The surface this binder covers on bacterial flagellin N-methylase is mostly helical. It takes in the target's N-terminal segment, a middle helix bearing phenylalanine and arginine, and a C-terminal helix rich in aromatic and aliphatic side chains, with loops around the edges. All structures and binding outcomes described here come from computation, not measurement.

Target sequence: MDSLLESMKTQPYFFDDGIRFECQRCGACCTGEPGVVYVNDREITEISDFMDISRQVFIERCLYRLKTSYAIREADDGRCIFFENGCAVYPVRPLQCRTFPFWFQNMRSLYAWKGVAVVCPGIGKGHLYSKEAILECIGASYPIYEILVKEVLGR

Starting minibinder, 68 residues: RLSEEDIKFYLLLKIIEENPDAILRARPIEGSPGFYDVEVEKDGIIYSMVVDEEELRLLKSVYDRARQ

Here is the predicted structure of the unmutated complex.
């Protein structure tokens, strides 16, 4: 982690002058092709408190269990269950959703970035995120890859 | 949303960062300018991936820093 962030900090990148981003609430990242949004124990508490239901009810109704973690349920069409003309839990979105689009997989090269920039209408709009702010988002969301490794590789 | 494909590059980085004795090799791909066949060897096991120039630069930088 520290070696990665130091390497990105000291090298030229397409985001050196920052990137503008403002979520347009369009649902592009919340719908379409199925994927996984992981939630940790702290996020389970925060979201269930926001929804004014017990943790147990939240887990049973809104999550499905993986080997070492929980993920948010999806409708049959792949839509996140919280997306209904906007995200119903927007103020308490999981860290994975709050750091989008500034995930390591998107930021590692301009080629990778073009894939997300094509589909997200919020890119280029709103608040300017500095290189430093972008690196903070990369660092904050990086542990999600550790969860993904455990779930994919069977650990 | 994240998938299995999203962790390949992450795994190469982790091997390089955590194993100072790992060997990093890269060769240009004929017919695909700006793309490289990368191999990381650790304990006789070879991990390979196709990467672009910026990804290769990041791998090399992490490789060098892990050995200081």
């Amino acid at each position: 982690m520290d070696s990665l962030l130091e390497s990105m900090k000291t090298q030229p990148y397409f985001f050196d002058d920052g990137i503008r981003f403002e979520c347009q609430r369009c649902g592009a990242c919340c719908t379409g092709e199925p994927g996984v949004v992981y939630v940790n124990d702290r996020e389970i508490t925060e979201i269930s408190d926001f929804m004014d239901i017990s943790r147990q009810v939240f887990i049973e109704r809104c999550l499905y269990r993986l080997k070492t973690s929980y993920a948010i349920r999806e409708a049959d069409d792949g839509r996140c269950i919280f997306f209904e003309n906007g995200c119903a839990v927007y103020p308490v979105r999981p860290l994975q959703c709050r750091t989008f689009p500034f995930w390591f997989q998107n930021m590692r090269s301009l080629y990778a970035w073009k894939g997300v920039a094509v589909v997200c209408p919020g890119i280029g709009k709103g608040h300017l995120y500095s290189k430093e702010a972008i690196l903070e988002c990369i660092g904050a969301s990086y542990p999600i890859y550790e969860i993904l490794v455990k779930e994919v590789l069977g650990r | 949303r994240l998938s299995e494909e999203d962790i390949k590059f992450y795994l190469l980085l982790k091997i390089i960062e955590e194993n100072p004795d790992a060997i990093l090799r890269a060769r240009p791909i004929e017919g695909s300018p700006g793309f490289y066949d990368v191999e990381v060897e650790k304990d006789g096991i070879i991990y390979s991936m196709v990467v672009d120039e910026e990804e290769l630069r990041l791998l090399k930088s992490v490789y060098d820093r892990a050995r200081q």

The binder meets this surface mainly through two helices and its N-terminal loop. Each mutant is made from and compared with the best design so far, called the parent.

The first mutant changes S to D at position 61, in binder helix 2, and the modelled interface improves. Serine hydrogen-bonds to target S7 and Q11, while aspartate drops Q11, keeps the bond to S7 and also packs against it. A carboxylate may be a better partner for that hydroxyl, although binder Y10 gains contacts too. This becomes the parent.

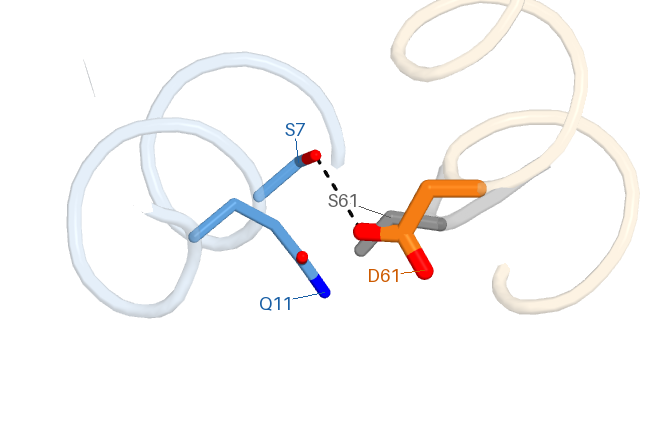
S to D at position 61, with the old side chain gray, the new one orange, and target S7 and Q11 blue. In every panel, a dashed line is a polar contact in that particular model; the discussion ignores those that don't recur across predictions.

E to D at position 54 leaves the ranking about the same, so the parent stays. Both acids sit against target S109 and hydrogen-bond to the L110 backbone, suggesting that this helix 2 site accepts either length.

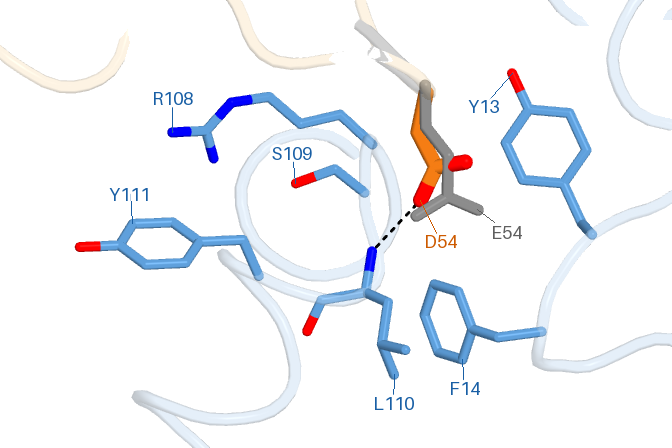
E to D at position 54, beside target S109 and L110.

Pairing L to E at position 2 with F to I at position 9 also makes little difference to predicted affinity. In the binder's loop, leucine rests against target Q96, W103 and I144 and shares a backbone hydrogen bond with V36, whereas glutamate only grazes L148 and V152. In helix 1, isoleucine retains phenylalanine's contacts with target F104 and R108. The contacts do not make clear why the loop's losses cost so little.

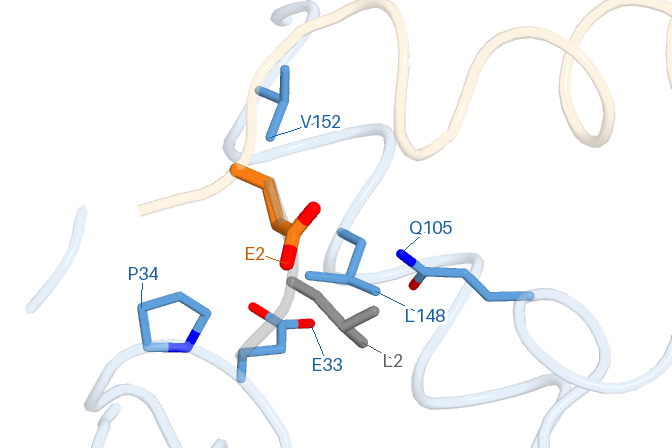
L to E at position 2 near target L148 and V152, with the old binder overlaid on the new pose.

With S to Y at position 3 and R to L at position 57, the design ranks worse. Tyrosine extends the loop's contact from target P34 to G35, but leucine in helix 2 loses arginine's packing and hydrogen bond with target P12. That loss is the likelier cause, since a leucine side chain cannot bond to a backbone carbonyl, though neither mutation is tested alone.

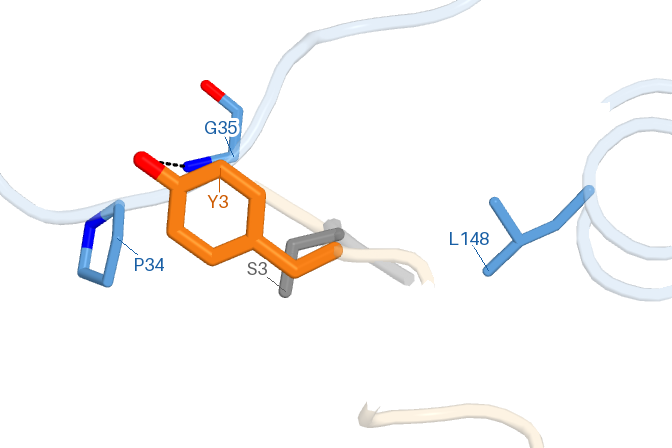
S to Y at position 3, beside target P34 and G35.

L to Y at position 2 plus E to T at position 17 ranks level with the parent. Tyrosine trades leucine's partners for target Q105 and L148. The shorter threonine in helix 1 gives up glutamate's hydrogen bonds to target M1 and S3, so these appear dispensable in this combination.

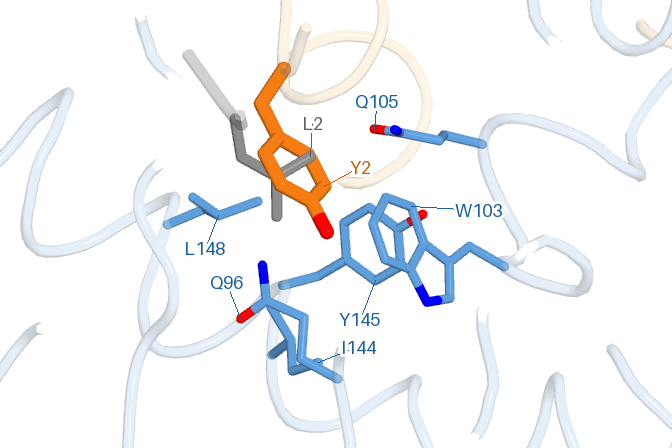
L to Y at position 2 near target W103, Q105 and L148, with the old binder overlaid on the new pose.

Changing E to K at position 54 and A to G at position 66 lowers predicted affinity. Lysine bonds to the backbone of target P12 instead of L110, and binder R57 loses its hold on P12, perhaps through competition between the cations. Glycine removes a faint contact with target S3 and may loosen helix 2, so either mutation could be responsible.

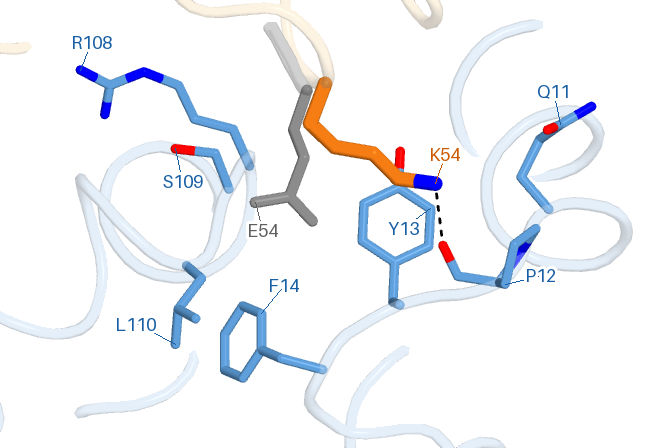
E to K at position 54, among target P12, Y13, S109 and L110.

K to R at position 14 has no real effect on the ranking. Either cation forms a salt bridge from helix 1 to target E146. Arginine also lies close to target R155, where repulsion may offset any benefit.

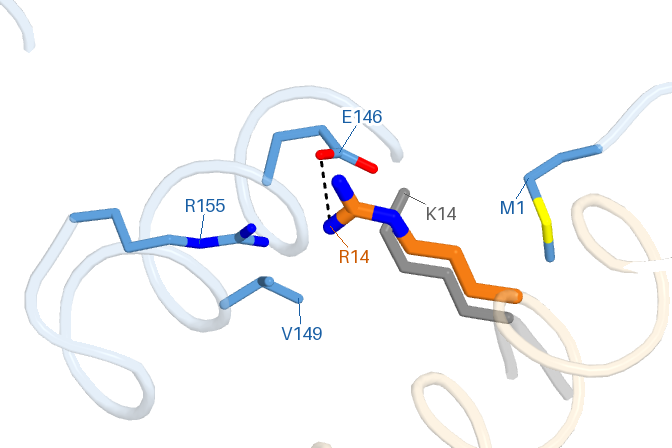
K to R at position 14, with target E146 and R155.

After V to T at position 62, the modelled interface deteriorates. Valine in helix 2 fits against target S3 and L4, while threonine just brushes L4, and some helix 1 contacts disappear as well. The two side chains have nearly the same shape, which suggests that a hydroxyl is a poor substitute for a methyl beside this leucine.

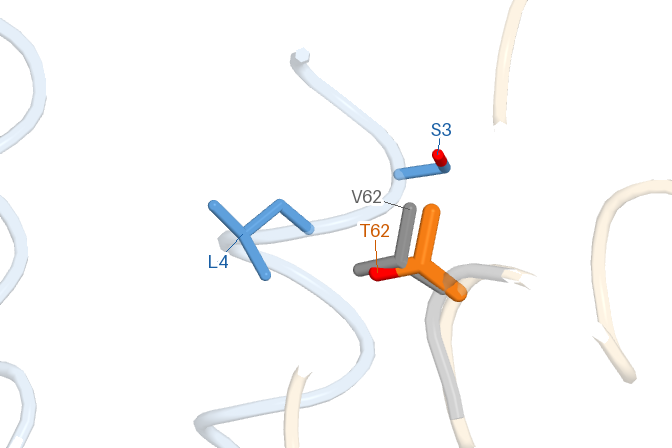
V to T at position 62, beside target S3 and L4.

L to Q at position 2, on its own, ranks lower. Glutamine lies against target L148, abandoning the site by W103 and I144 and the backbone bond to V36, and binder R1 loses contacts too. Lost hydrophobic packing is at best a partial explanation, because the glutamate and tyrosine mutants leave the same site without penalty, albeit each with a second mutation.

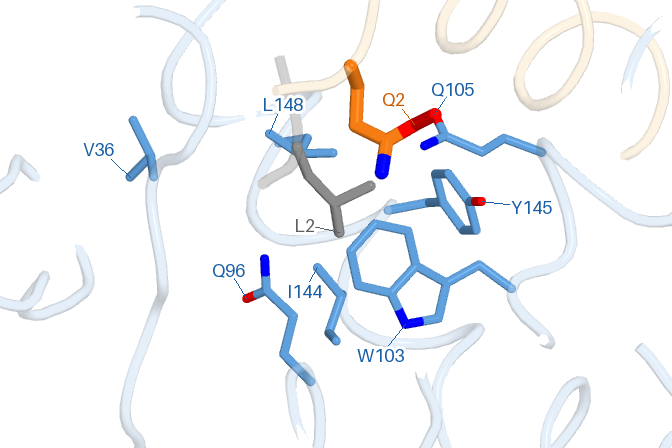
L to Q at position 2, with target V36, W103, I144 and L148.

R to S at position 1 together with E to M at position 17 leaves predicted affinity essentially unchanged. Serine gives up arginine's salt bridge to target E74 and its bonds to the C30 and G78 backbones. Methionine replaces glutamate's hydrogen bonds with glancing contacts on target M1, S3 and L4. These polar links may be worth little, as often happens where water competes for them.

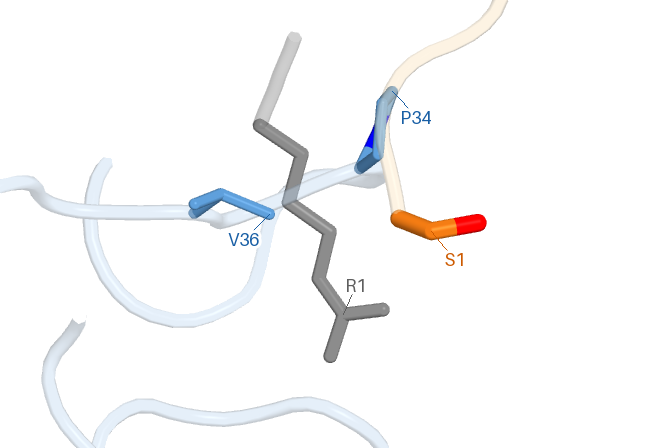
R to S at position 1 near target P34 and V36, with the old binder overlaid on the new pose.

D to T at position 61 ranks worse. Threonine still touches target S7 but lacks the hydrogen bond that both serine and aspartate make to it. That bond probably matters, and aspartate is the best ranked of the three residues.

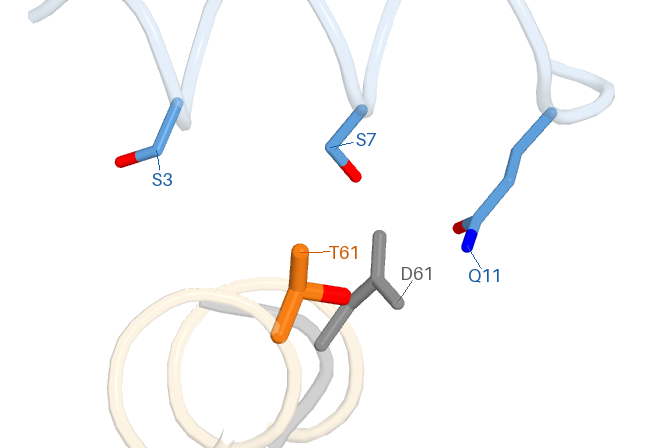
D to T at position 61, with target S3, S7 and Q11.

The next mutant combines E to K at position 5 with Y to G at position 10, and predicted affinity is higher. Tyrosine's broad contact with target M1, F104, Y145, E146 and V149 gives way to a hydrogen bond from the glycine backbone to Y145. Binder D6 gains its own backbone bond to target Y145 and a salt bridge with R108, so removing the ring may let helix 1 settle differently. Lysine skims target R108 and Y111, where glutamate has no lasting contact. The credit cannot be divided, and both mutations enter the new parent.

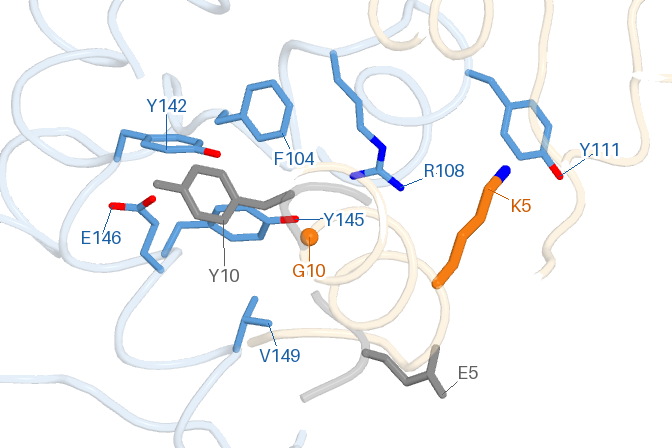
Y to G at position 10 and E to K at position 5, with target F104, R108, Y111 and Y145.

G to I at position 10, L to I at position 11, R to T at position 57 and V to Y at position 62 together rank far worse. No reliable bound arrangement emerges, so the new contacts are unknown. In the parent these positions meet target Y145, L153, Q11/P12 and L4 respectively, and reshaping both helical faces at once may spoil the fit.

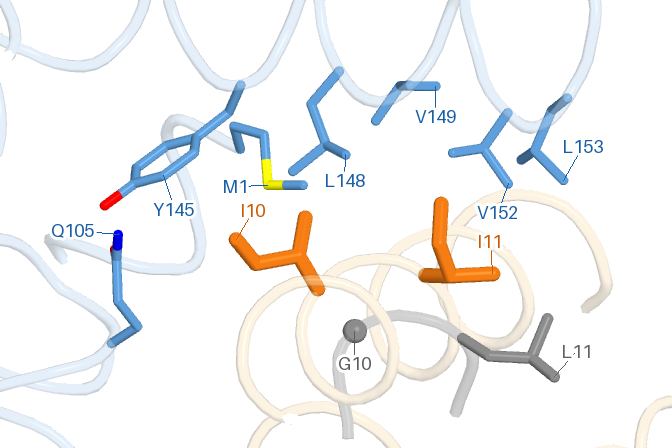
G to I at position 10 and L to I at position 11, with target Y145, V149 and L153.

With K to E at position 5, F to A at position 9, E to Q at position 54 and R to H at position 65, predicted affinity is far lower. Again the binder cannot be placed with confidence. Removing the ring that covers target F104 and R108 is a plausible cause, but the mutant also alters residues that meet target L110, S3 and E6.

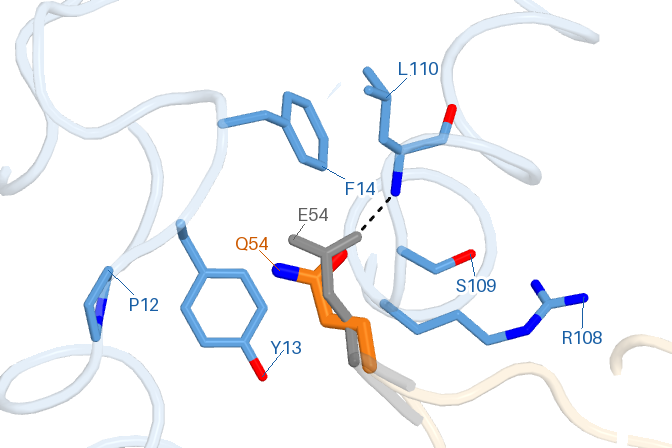
E to Q at position 54, with target F14, S109 and L110.

R to S at position 1 returns alongside I to V at position 7, and the design ranks higher. In this parent arginine has already lost its salt bridge and simply leans on target E33 and P34; serine lightly touches P34, G35 and V36. Valine keeps isoleucine's hydrophobic partners, target V152 and L153. The contacts do not explain the gain, but both mutations carry forward.

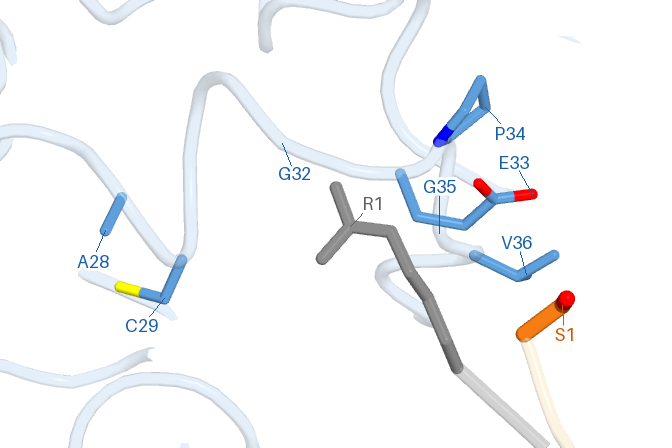
R to S at position 1, beside target E33, P34, G35 and V36.

When K to E at position 14, E to M at position 17, I to A at position 29 and E to D at position 54 come together, the modelled interface improves. Binder K14 has no stable partner by now, whereas glutamate forms a salt bridge with target R155. Methionine gives up a bond to the target M1 backbone but removes a negative charge near E146. Loop position 29 stays off the interface, and aspartate preserves the contacts with target S109 and L110. Better charge matching is a reasonable inference, though no mutation is isolated here. All four pass into the parent.

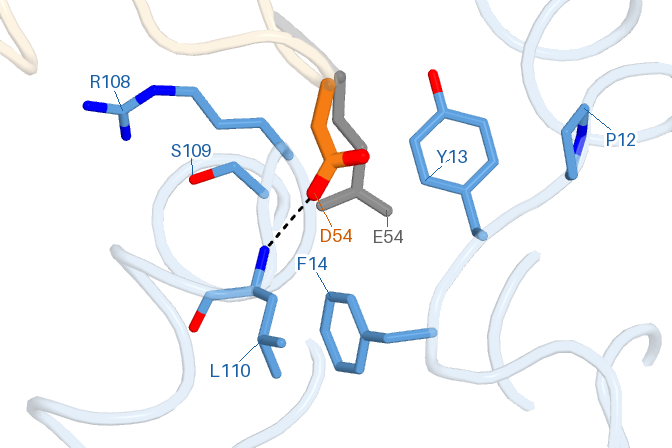
E to D at position 54, with target F14, S109 and L110.

V to N at position 7 with E to P at position 55 ranks far lower. There is no trustworthy pose to inspect. Asparagine puts a polar amide where valine meets target V152 and L153, while proline removes the acid that pairs with target R108 and could distort helix 2.

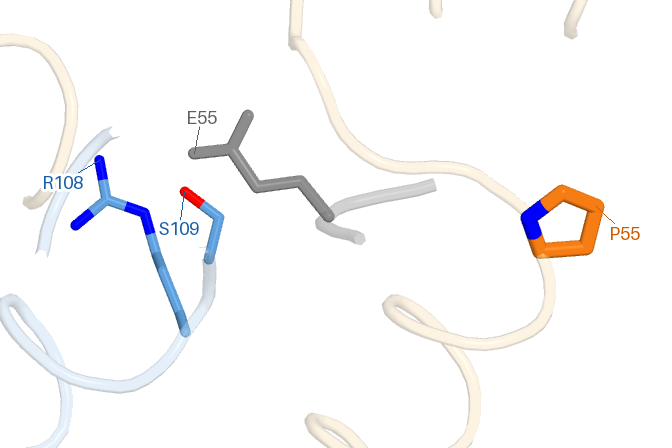
E to P at position 55 near target R108 and S109, with the mutant overlaid on the parent's pose.

D to F at position 52, in binder strand 3, ranks about the same and is not kept. Aspartate's hydrogen bond to target S109 becomes a marginal contact from the ring. Binder D54 picks up a bond to that serine, which may compensate.

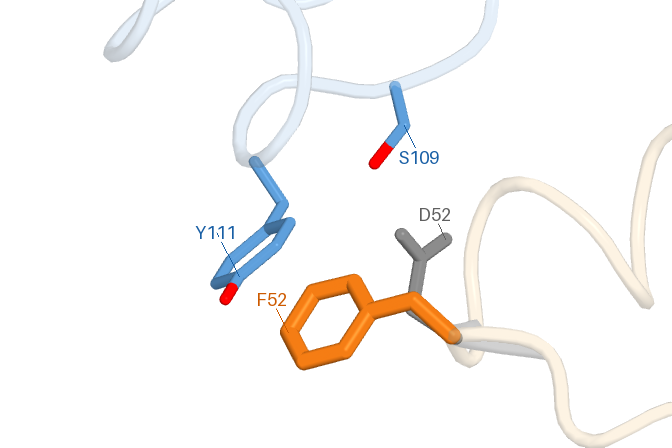
D to F at position 52, beside target S109 and Y111.

With G to V at position 10 and R to P at position 57, the modelled interface deteriorates sharply. Valine packs among target F104, Y142, Y145 and V149, but the backbone bonds from binder positions 6 and 10 to target Y145 vanish. Proline loses arginine's grip on target P12, scarcely reaches Q11 and may kink helix 2. Either mutation could account for the drop.

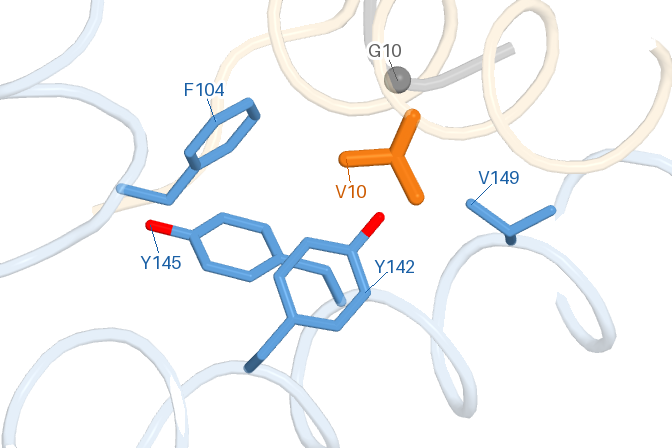
G to V at position 10, among target F104, Y142, Y145 and V149.

The best design is therefore the parent formed by the mutations at positions 14, 17, 29 and 54. It ranks far better than the start, has a confidently predicted interface, and differs by carrying S1, K5, V7, G10, E14, M17, A29, D54 and D61.

Final sequence: SLSEKDVKFGLLLEIIMENPDAILRARPAEGSPGFYDVEVEKDGIIYSMVVDEDELRLLKDVYDRARQ

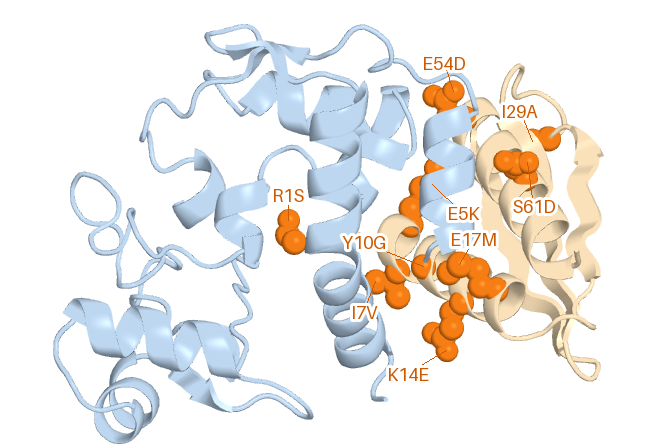
The final complex, with the target pale blue, the binder pale orange and side chains that differ from the start as orange spheres.

Against this target, the predictions favor a hydrophobic center bordered by well-matched polar groups. Binder F9, L13, L58 and V62 cover the patch around target L4 and F104, while binder L2, V7 and L11 meet the target's C-terminal helix. At position 10 they favor glycine, whose backbone bonds to target Y145, although every comparison there includes other mutations.

Around that center, the favored binder has acids at positions 6 and 55 for target R108, at 14 for target R155, at 54 for the target L110 backbone and at 61 for target S7, plus arginine at 57 for the target P12 backbone. Binder positions 1, 17 and 52 are more forgiving. Single mutations argue against glutamine at 2 and threonine at 61 or 62. Combined mutations suggest, with less certainty, avoiding proline in helix 2, branched residues at 10, a polar residue at 7, alanine at 9, and loss of the acid at 54 or the arginine at 57.